The starting design was a helical minibinder of 89 residues, modelled against a GapS6a family protein from Pseudomonas.

Target sequence: MDFITTGLIASSVYDILKAGLKVTSGELTKRLTRWLKEDVITQALVSEINTLGINDDMSEKAISERLKQSKNISDILDKINSSPAITQSKFNDITQNHSGNGDNIAGNIITINHK

Starting binder sequence: SNFINKIKEIIKKYIRKYITLMLKVLDKIYDKASPELKQKIQNVMNELELQKVLAREAESSKQIKKVIKIVIKLSKAFIKVVKEFIKQN

Here is the predicted structure of the unmutated complex.
């Protein structure tokens, strides 16, 4: 099962900051749509991230370590990882819906996260 | 051995650089893409972010090989998305 982790968030935050952008719900969701499906939870996550003093001089590893230090981040991630949306994504990866179009291209991308 | 680990780290670094290049291109075209294409771009970006982390965390040759296989599939998907973007614009 593919869970959202502090490492995954750090990777996205690093990329956003290196592009000269601010860490917003929109920018984070663009990269992590598979996991960040509920606006309220995503906004709570972004709010907490922006309290941690993360900046564009930090390495991805340093960002990850800063995220790991926050219990609030950990609690939010646990809530996301327990949601039915994550369970549904796993079933789509396994069963693959081919409703009238081949999965040779875009369909495989959607479910390319395999076991 | 220290030599094998050095080779693994070089491979992982190259994989992550390649993923980063694809992510930069996708980020650049995202705002101009149609709503349907935006969703395809997001799907590729999501998987690329995951594989970038897995490449960093991979310790065994088996884990690295698995990341390479997926990144090859993602590079094909990336090309198709970019081609679709060019056709629409």
């Amino acid at each position: 099962m593919d869970f959202i982790t502090t490492g995954l968030i750090a990777s996205s935050v690093y990329d956003i900051l290196k592009a000269g952008l601010k860490v917003t719900s929109g920018e984070l969701t663009k990269r992590l749509t598979r996991w960040l499906k509920e606006d309220v939870i995503t906004q709570a996550l972004v709010s907490e991230i922006n309290t941690l003093g993360i900046n564009d001089d930090m390495s991805e590893k340093a960002i990850s370590e800063r995220l790991k230090q926050s219990k609030n981040i950990s609690d939010i991630l646990d809530k996301i990882n327990s949601s039915p949306a994550i369970t549904q994504s796993k079933f789509n990866d396994i069963t693959q819906n081919h409703s009238g179009n081949g999965d040779n291209i875009a369909g495989n991308i959607i479910t390319i996260n395999h076991k | 051995s220290n030599f094998i680990n050095k080779i693994k780290e070089i491979i992982k670094k190259y994989i992550r650089k390649y993923i980063t290049l694809m992510l930069k291109v996708l980020d650049k075209i995202y705002d101009k893409a149609s709503p349907e294409l935006k969703q395809k771009i997001q799907n590729v970006m999501n998987e690329l972010e995951l594989q970038k982390v897995l490449a960093r965390e991979a310790e065994s040759s088996k884990q690295i090989k698995k990341v390479i296989k997926i990144v090859i599939k993602l590079s094909k998907a990336f090309i198709k998305v970019v081609k679709e973007f060019i056709k629409q614009n």

The binder's second helix supplied most of the interface. Its N46 lay against the target loop from L32 to W35 and hydrogen bonded to the backbone there, while E49, K52 and V53 faced the target helix bearing L8, S11, S12 and D15. Binder D27, Y30 and M45 gathered at target K30 and R31, and the third helix rested near target I112. All structures and effects described here came from computation, and none from experiment. Each mutant was made from, and compared with, the best design so far, called the reference.

The first mutant combined E to R at position 47 with L to Q at position 74 and was predicted to bind more weakly. Binder E47 had formed a salt bridge with target R34, and L74 had lain against target I112. The mutant could not be placed reliably, so charge repulsion and lost nonpolar contact remained only possible causes.

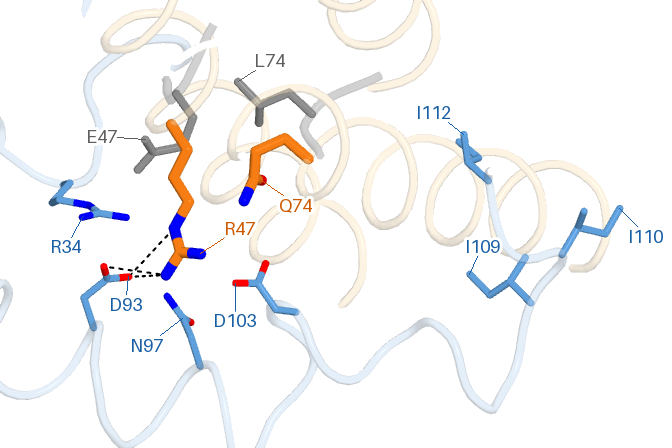
E to R at position 47 and L to Q at position 74, with old side chains gray, new ones orange and target residues, including R34 and I112, blue. Dashes in these pictures mark polar contacts in a single prediction; some don't hold up in repeat predictions, and the text doesn't count them.

N to D at position 43 left predicted affinity about the same. The asparagine had only grazed target I109, and the aspartate found no lasting partner as the binder shifted.

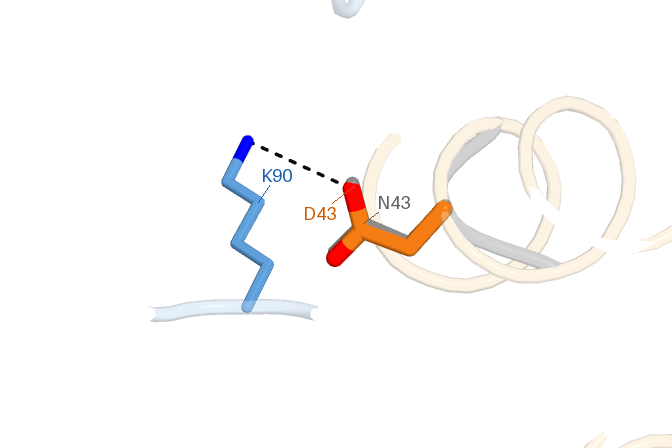
N to D at position 43 near target K90, with the old binder overlaid on the new pose.

K to F at position 73 was also predicted to be neutral. The binder moved, and the ring met target I105 and I109 where the lysine had met I112. Added contacts nearby brought no evident benefit.

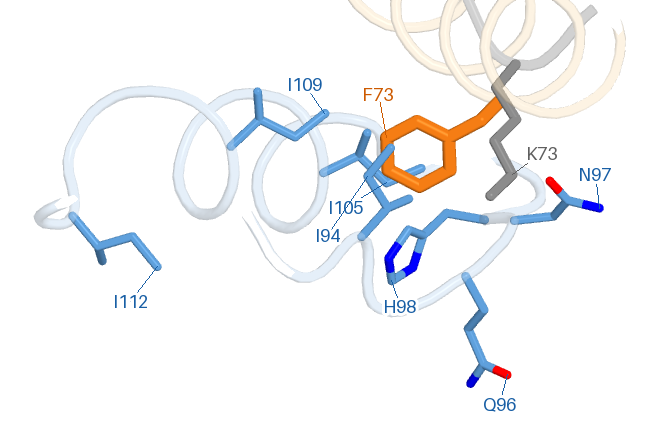
K to F at position 73, with target I105, I109 and I112.

Changing Q to S at position 42 had little computed effect. The serine turned a glancing contact into hydrogen bonds with target T33 and the backbone of K30, showing that extra hydrogen bonds need not improve a design.

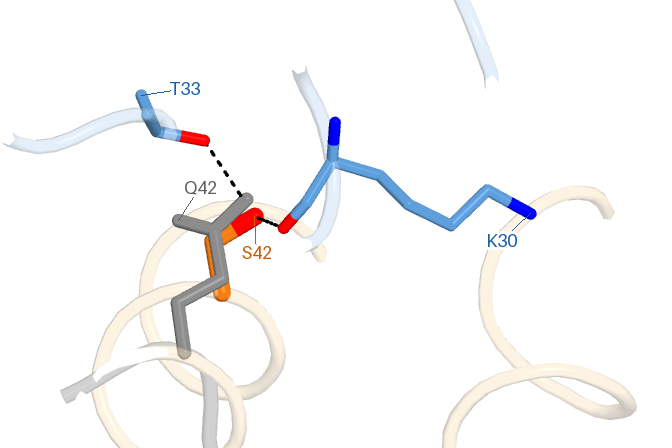
Q to S at position 42, beside target K30 and T33.

With K to E at position 66, expected affinity again held level. The lysine had no regular partner and the glutamate merely brushed target I109, which suggested a peripheral site.

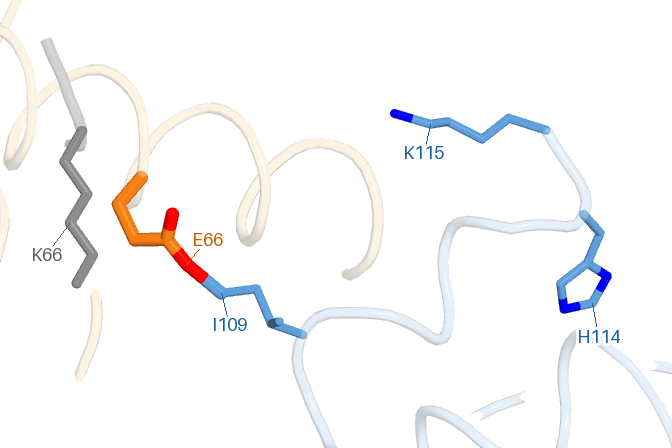
K to E at position 66, with target I109, H114 and K115.

M to V at position 45, together with E to P at position 47, was expected to reduce affinity. Binder M45 had covered target K30 and R31, and E47 had paired with target R34. No dependable complex emerged. Valine has less reach, and proline both removes the charge and disrupts helical hydrogen bonding, so either could have contributed.

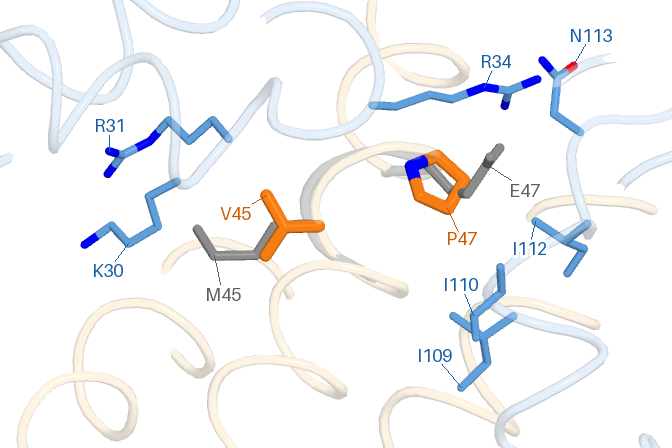
M to V at position 45 and E to P at position 47, overlaid on the earlier pose with target K30, R31 and R34.

L to M at position 74 was predicted to strengthen binding, and this mutant became the reference. The leucine had touched target I112, whereas the methionine held no consistent contact. The binder shifted, but the contacts did not explain the gain.

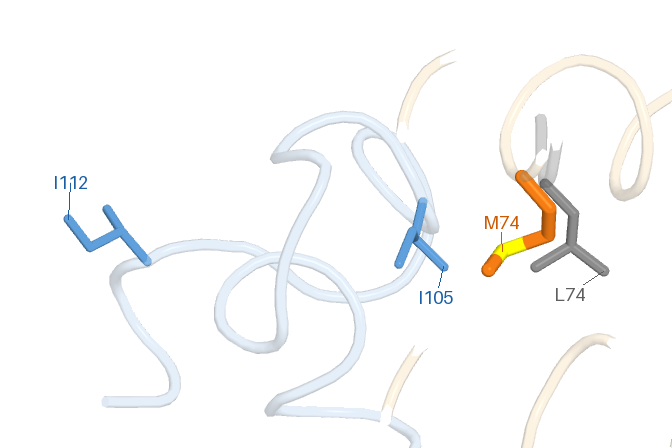
L to M at position 74, with target I105 and I112.

For Q to Y at position 42 with V to M at position 53, the predicted effect was strongly negative. Binder Q42 had skimmed target T29, K30 and T33, and V53 had rested on target L8. Either larger side chain might have crowded the interface, though the mutant's placement was too uncertain to tell.

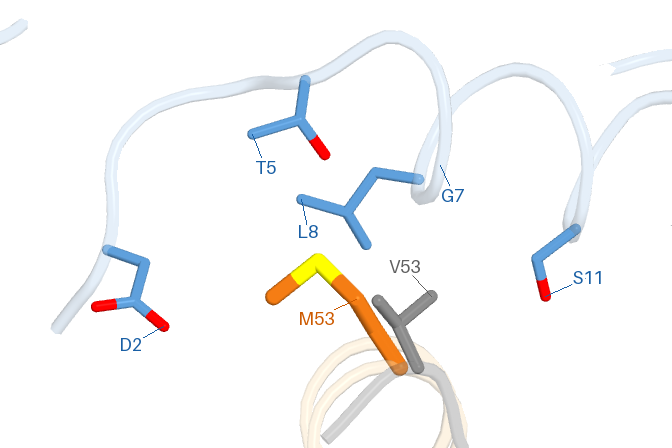
V to M at position 53, overlaid on the earlier pose with target G7, L8 and S11.

N to D at position 43, now alongside M74, again made no appreciable difference to predicted binding. Amide and acid alike only brushed target R34.

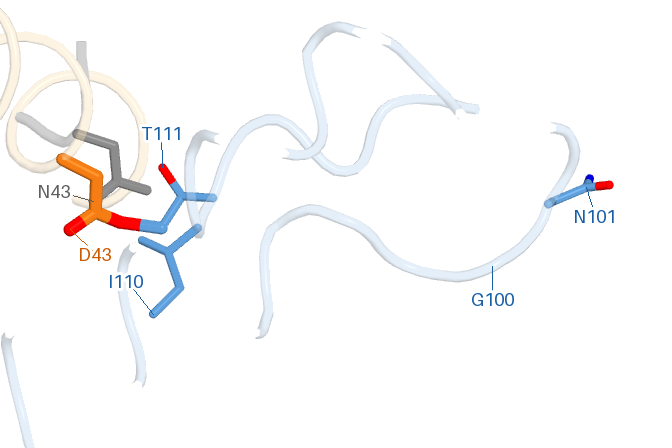
N to D at position 43, with target G100, N101, I110 and T111.

E to D at position 47 was expected to preserve affinity. The shorter acid kept the salt bridge to target R34 as the binder adjusted, so charge seemed to matter more than length.

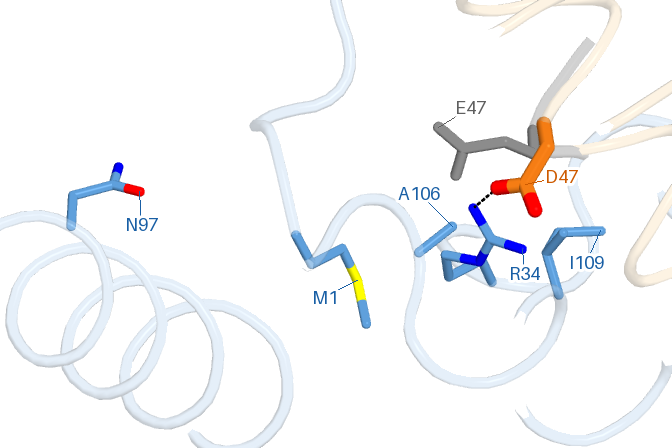
E to D at position 47, with target residues including M1 and R34.

The mutant with K to R at position 52 was expected to be a weaker binder. The lysine had hydrogen bonded to target S11 and paired with D15. Arginine retained the charge, and without a trustworthy model of the complex the loss went unexplained.

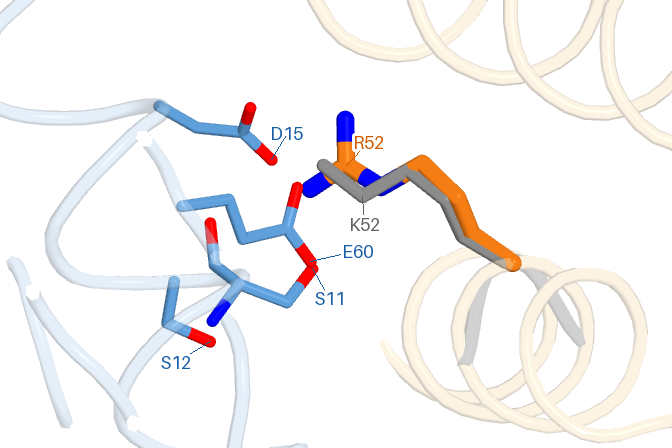
K to R at position 52, overlaid on the earlier pose with target S11, S12, D15 and E60.

N to S at position 46 was predicted to strengthen binding greatly and was carried forward. The asparagine had pressed against target L32 through W35 and hydrogen bonded to the backbone of K30, R31, T33 and R34. Serine kept the bonds to R31, T33 and R34 while shedding the packing. Its small hydroxyl side chain may have satisfied the target backbone while letting the helix settle more comfortably.

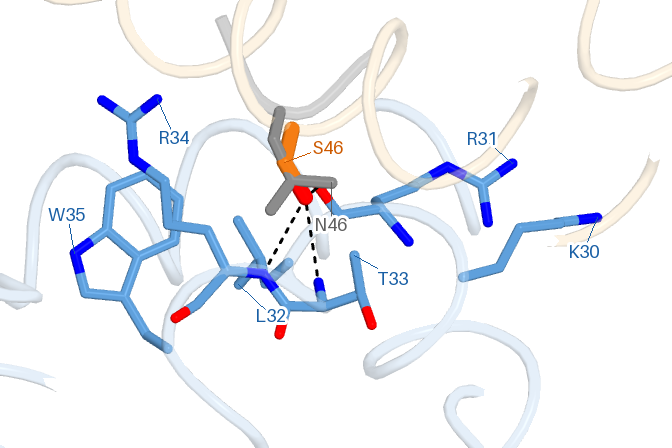
N to S at position 46, against target K30 through W35.

R to Q at position 56 scarcely altered expected affinity. The salt bridge to target E60 disappeared without replacement, so that pair appeared dispensable here.

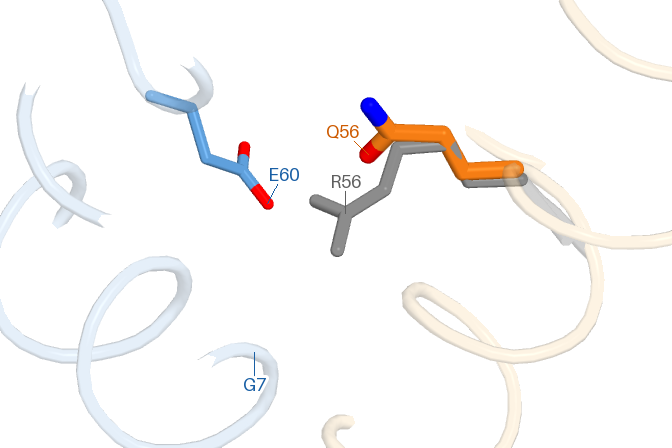
R to Q at position 56, with target G7 and E60.

Pairing M to E at position 45 with R to K at position 56 was predicted to weaken binding sharply. Binder M45 had lain on target K30 and R31, and R56 had paired with target E60. The mutant had no reliable placement. Since position 56 had tolerated glutamine, suspicion fell on position 45, where contact with the hydrocarbon stems of the target's basic residues may have mattered more than an opposite charge. Neither change was tested alone.

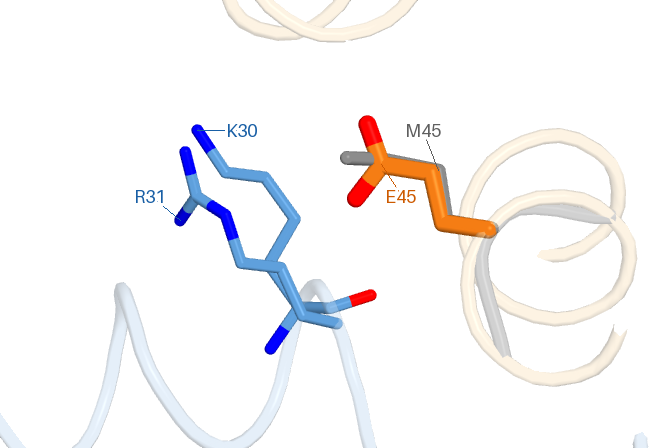
M to E at position 45, overlaid on the earlier pose with target K30 and R31.

E to M at position 49 was expected to enhance affinity and entered the reference. The glutamate had hydrogen bonded to target S11 but sat near the like charge of D15. Methionine fitted against target S11, S12 and R31, plausibly relieving repulsion while filling the space. Elsewhere, binder R16 gained a salt bridge to target E60, and binder S46 met target L32.

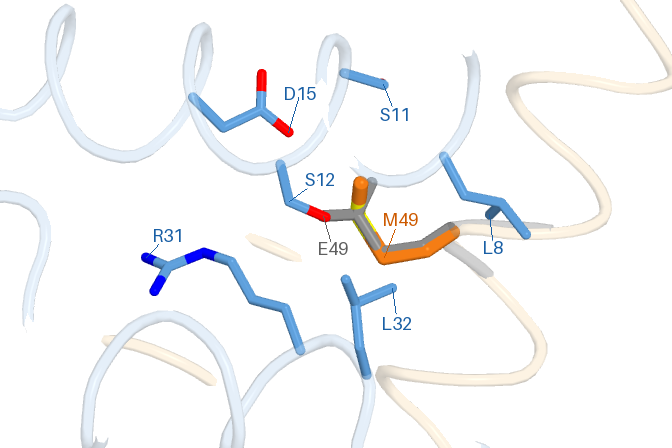
E to M at position 49, with target S11, S12, D15 and R31.

The predicted effect of K to L at position 52 was large and negative. Leucine lost the salt bridge to target D15 and found no stable contact. The binder moved, and its R16 parted from target E60, although R56 gained a hydrogen bond to target S11. A positive partner for target D15 therefore seemed important.

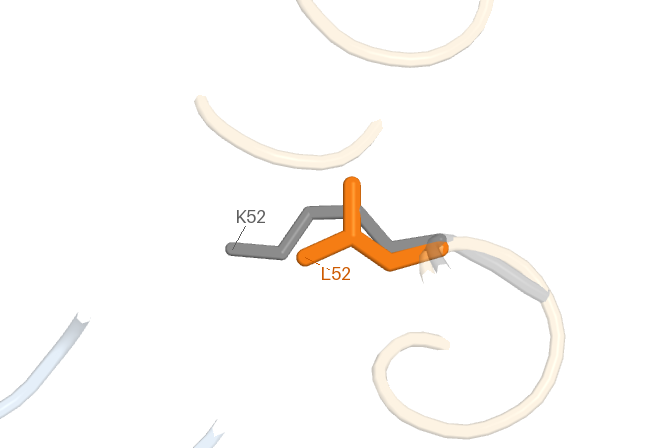
K to L at position 52, with the old binder overlaid on the new pose.

S to A at position 46 with M to E at position 49 was expected to give a much weaker binder. Alanine, lacking a hydroxyl, lost the hydrogen bonds to the target backbone, and glutamate returned a negative charge to the vicinity of target D15. The loss exceeded the earlier gain at position 49, suggesting that both changes contributed.

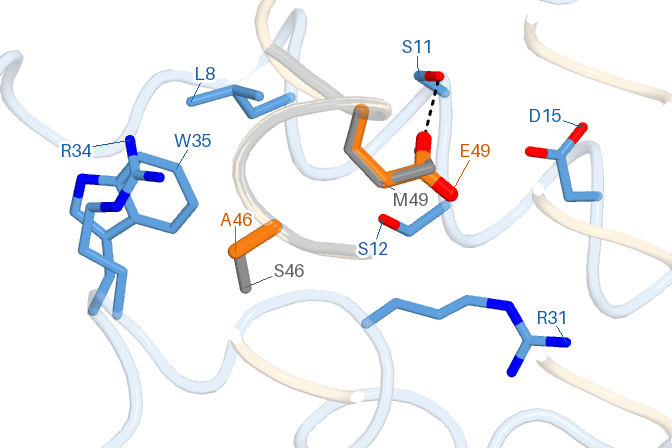
S to A at position 46 and M to E at position 49, with target D15, R31 and R34 and the old binder overlaid on the new pose.

Q to E at position 42 with K to R at position 52 had a positive predicted effect, and both were kept. Binder E42 stayed against target K30 and T33 but lost glutamine's hydrogen bond to T33. Binder R52 retained the bridge to target D15 and added a hydrogen bond to S11, while binder R16 lost target E60. Arginine alone had been unfavorable earlier, so its value may have depended on E42 or on the intervening S46 and M49. Neither change could be credited separately.

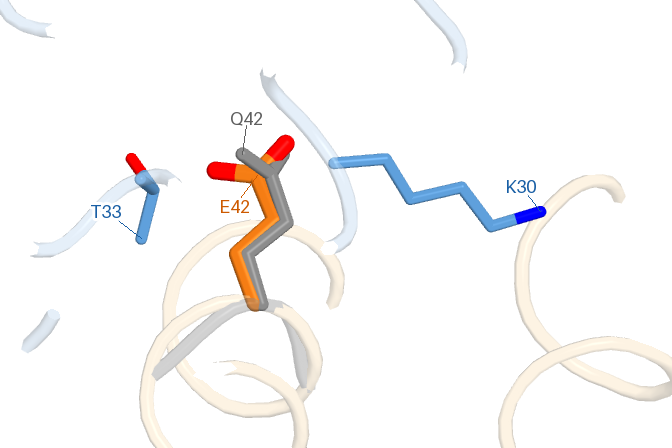
Q to E at position 42 near target K30 and T33, with the old binder overlaid on the new pose.

This mutant, carrying E42, S46, M49, R52 and M74, was the best overall. Its interface was modelled with confidence, and it was expected to bind far more strongly than the starting design.

Final binder sequence: SNFINKIKEIIKKYIRKYITLMLKVLDKIYDKASPELKQKIENVMSELMLQRVLAREAESSKQIKKVIKIVIKMSKAFIKVVKEFIKQN

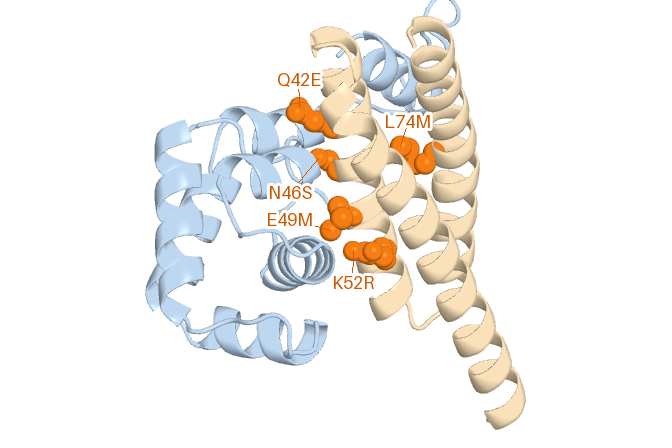
The final complex, with the target pale blue, the binder pale orange and side chains that differ from the start as orange spheres.

The predictions favored a binder whose second helix spanned the target's L32 to W35 loop and the helix bearing D15. On the binder, they preferred a small hydroxyl at position 46 to bond with the target backbone, an uncharged, flexible side chain at 49, and a positive charge at 52, with the choice of lysine or arginine depending on context. Around these, the best design kept acids at 27 and 47 opposite target K30, R31 and R34, Y30 and M45 against the same basic patch, and nonpolar residues at 50, 53 and 54 over target M1, L8 and W35. Binder positions 43, 56, 66 and 73 tolerated the single changes tried. The predictions argued against an acid at 49 or leucine at 52 and, less certainly because the changes came in pairs, against replacing M45, removing the acid at 47, or adding bulk at 42 and 53.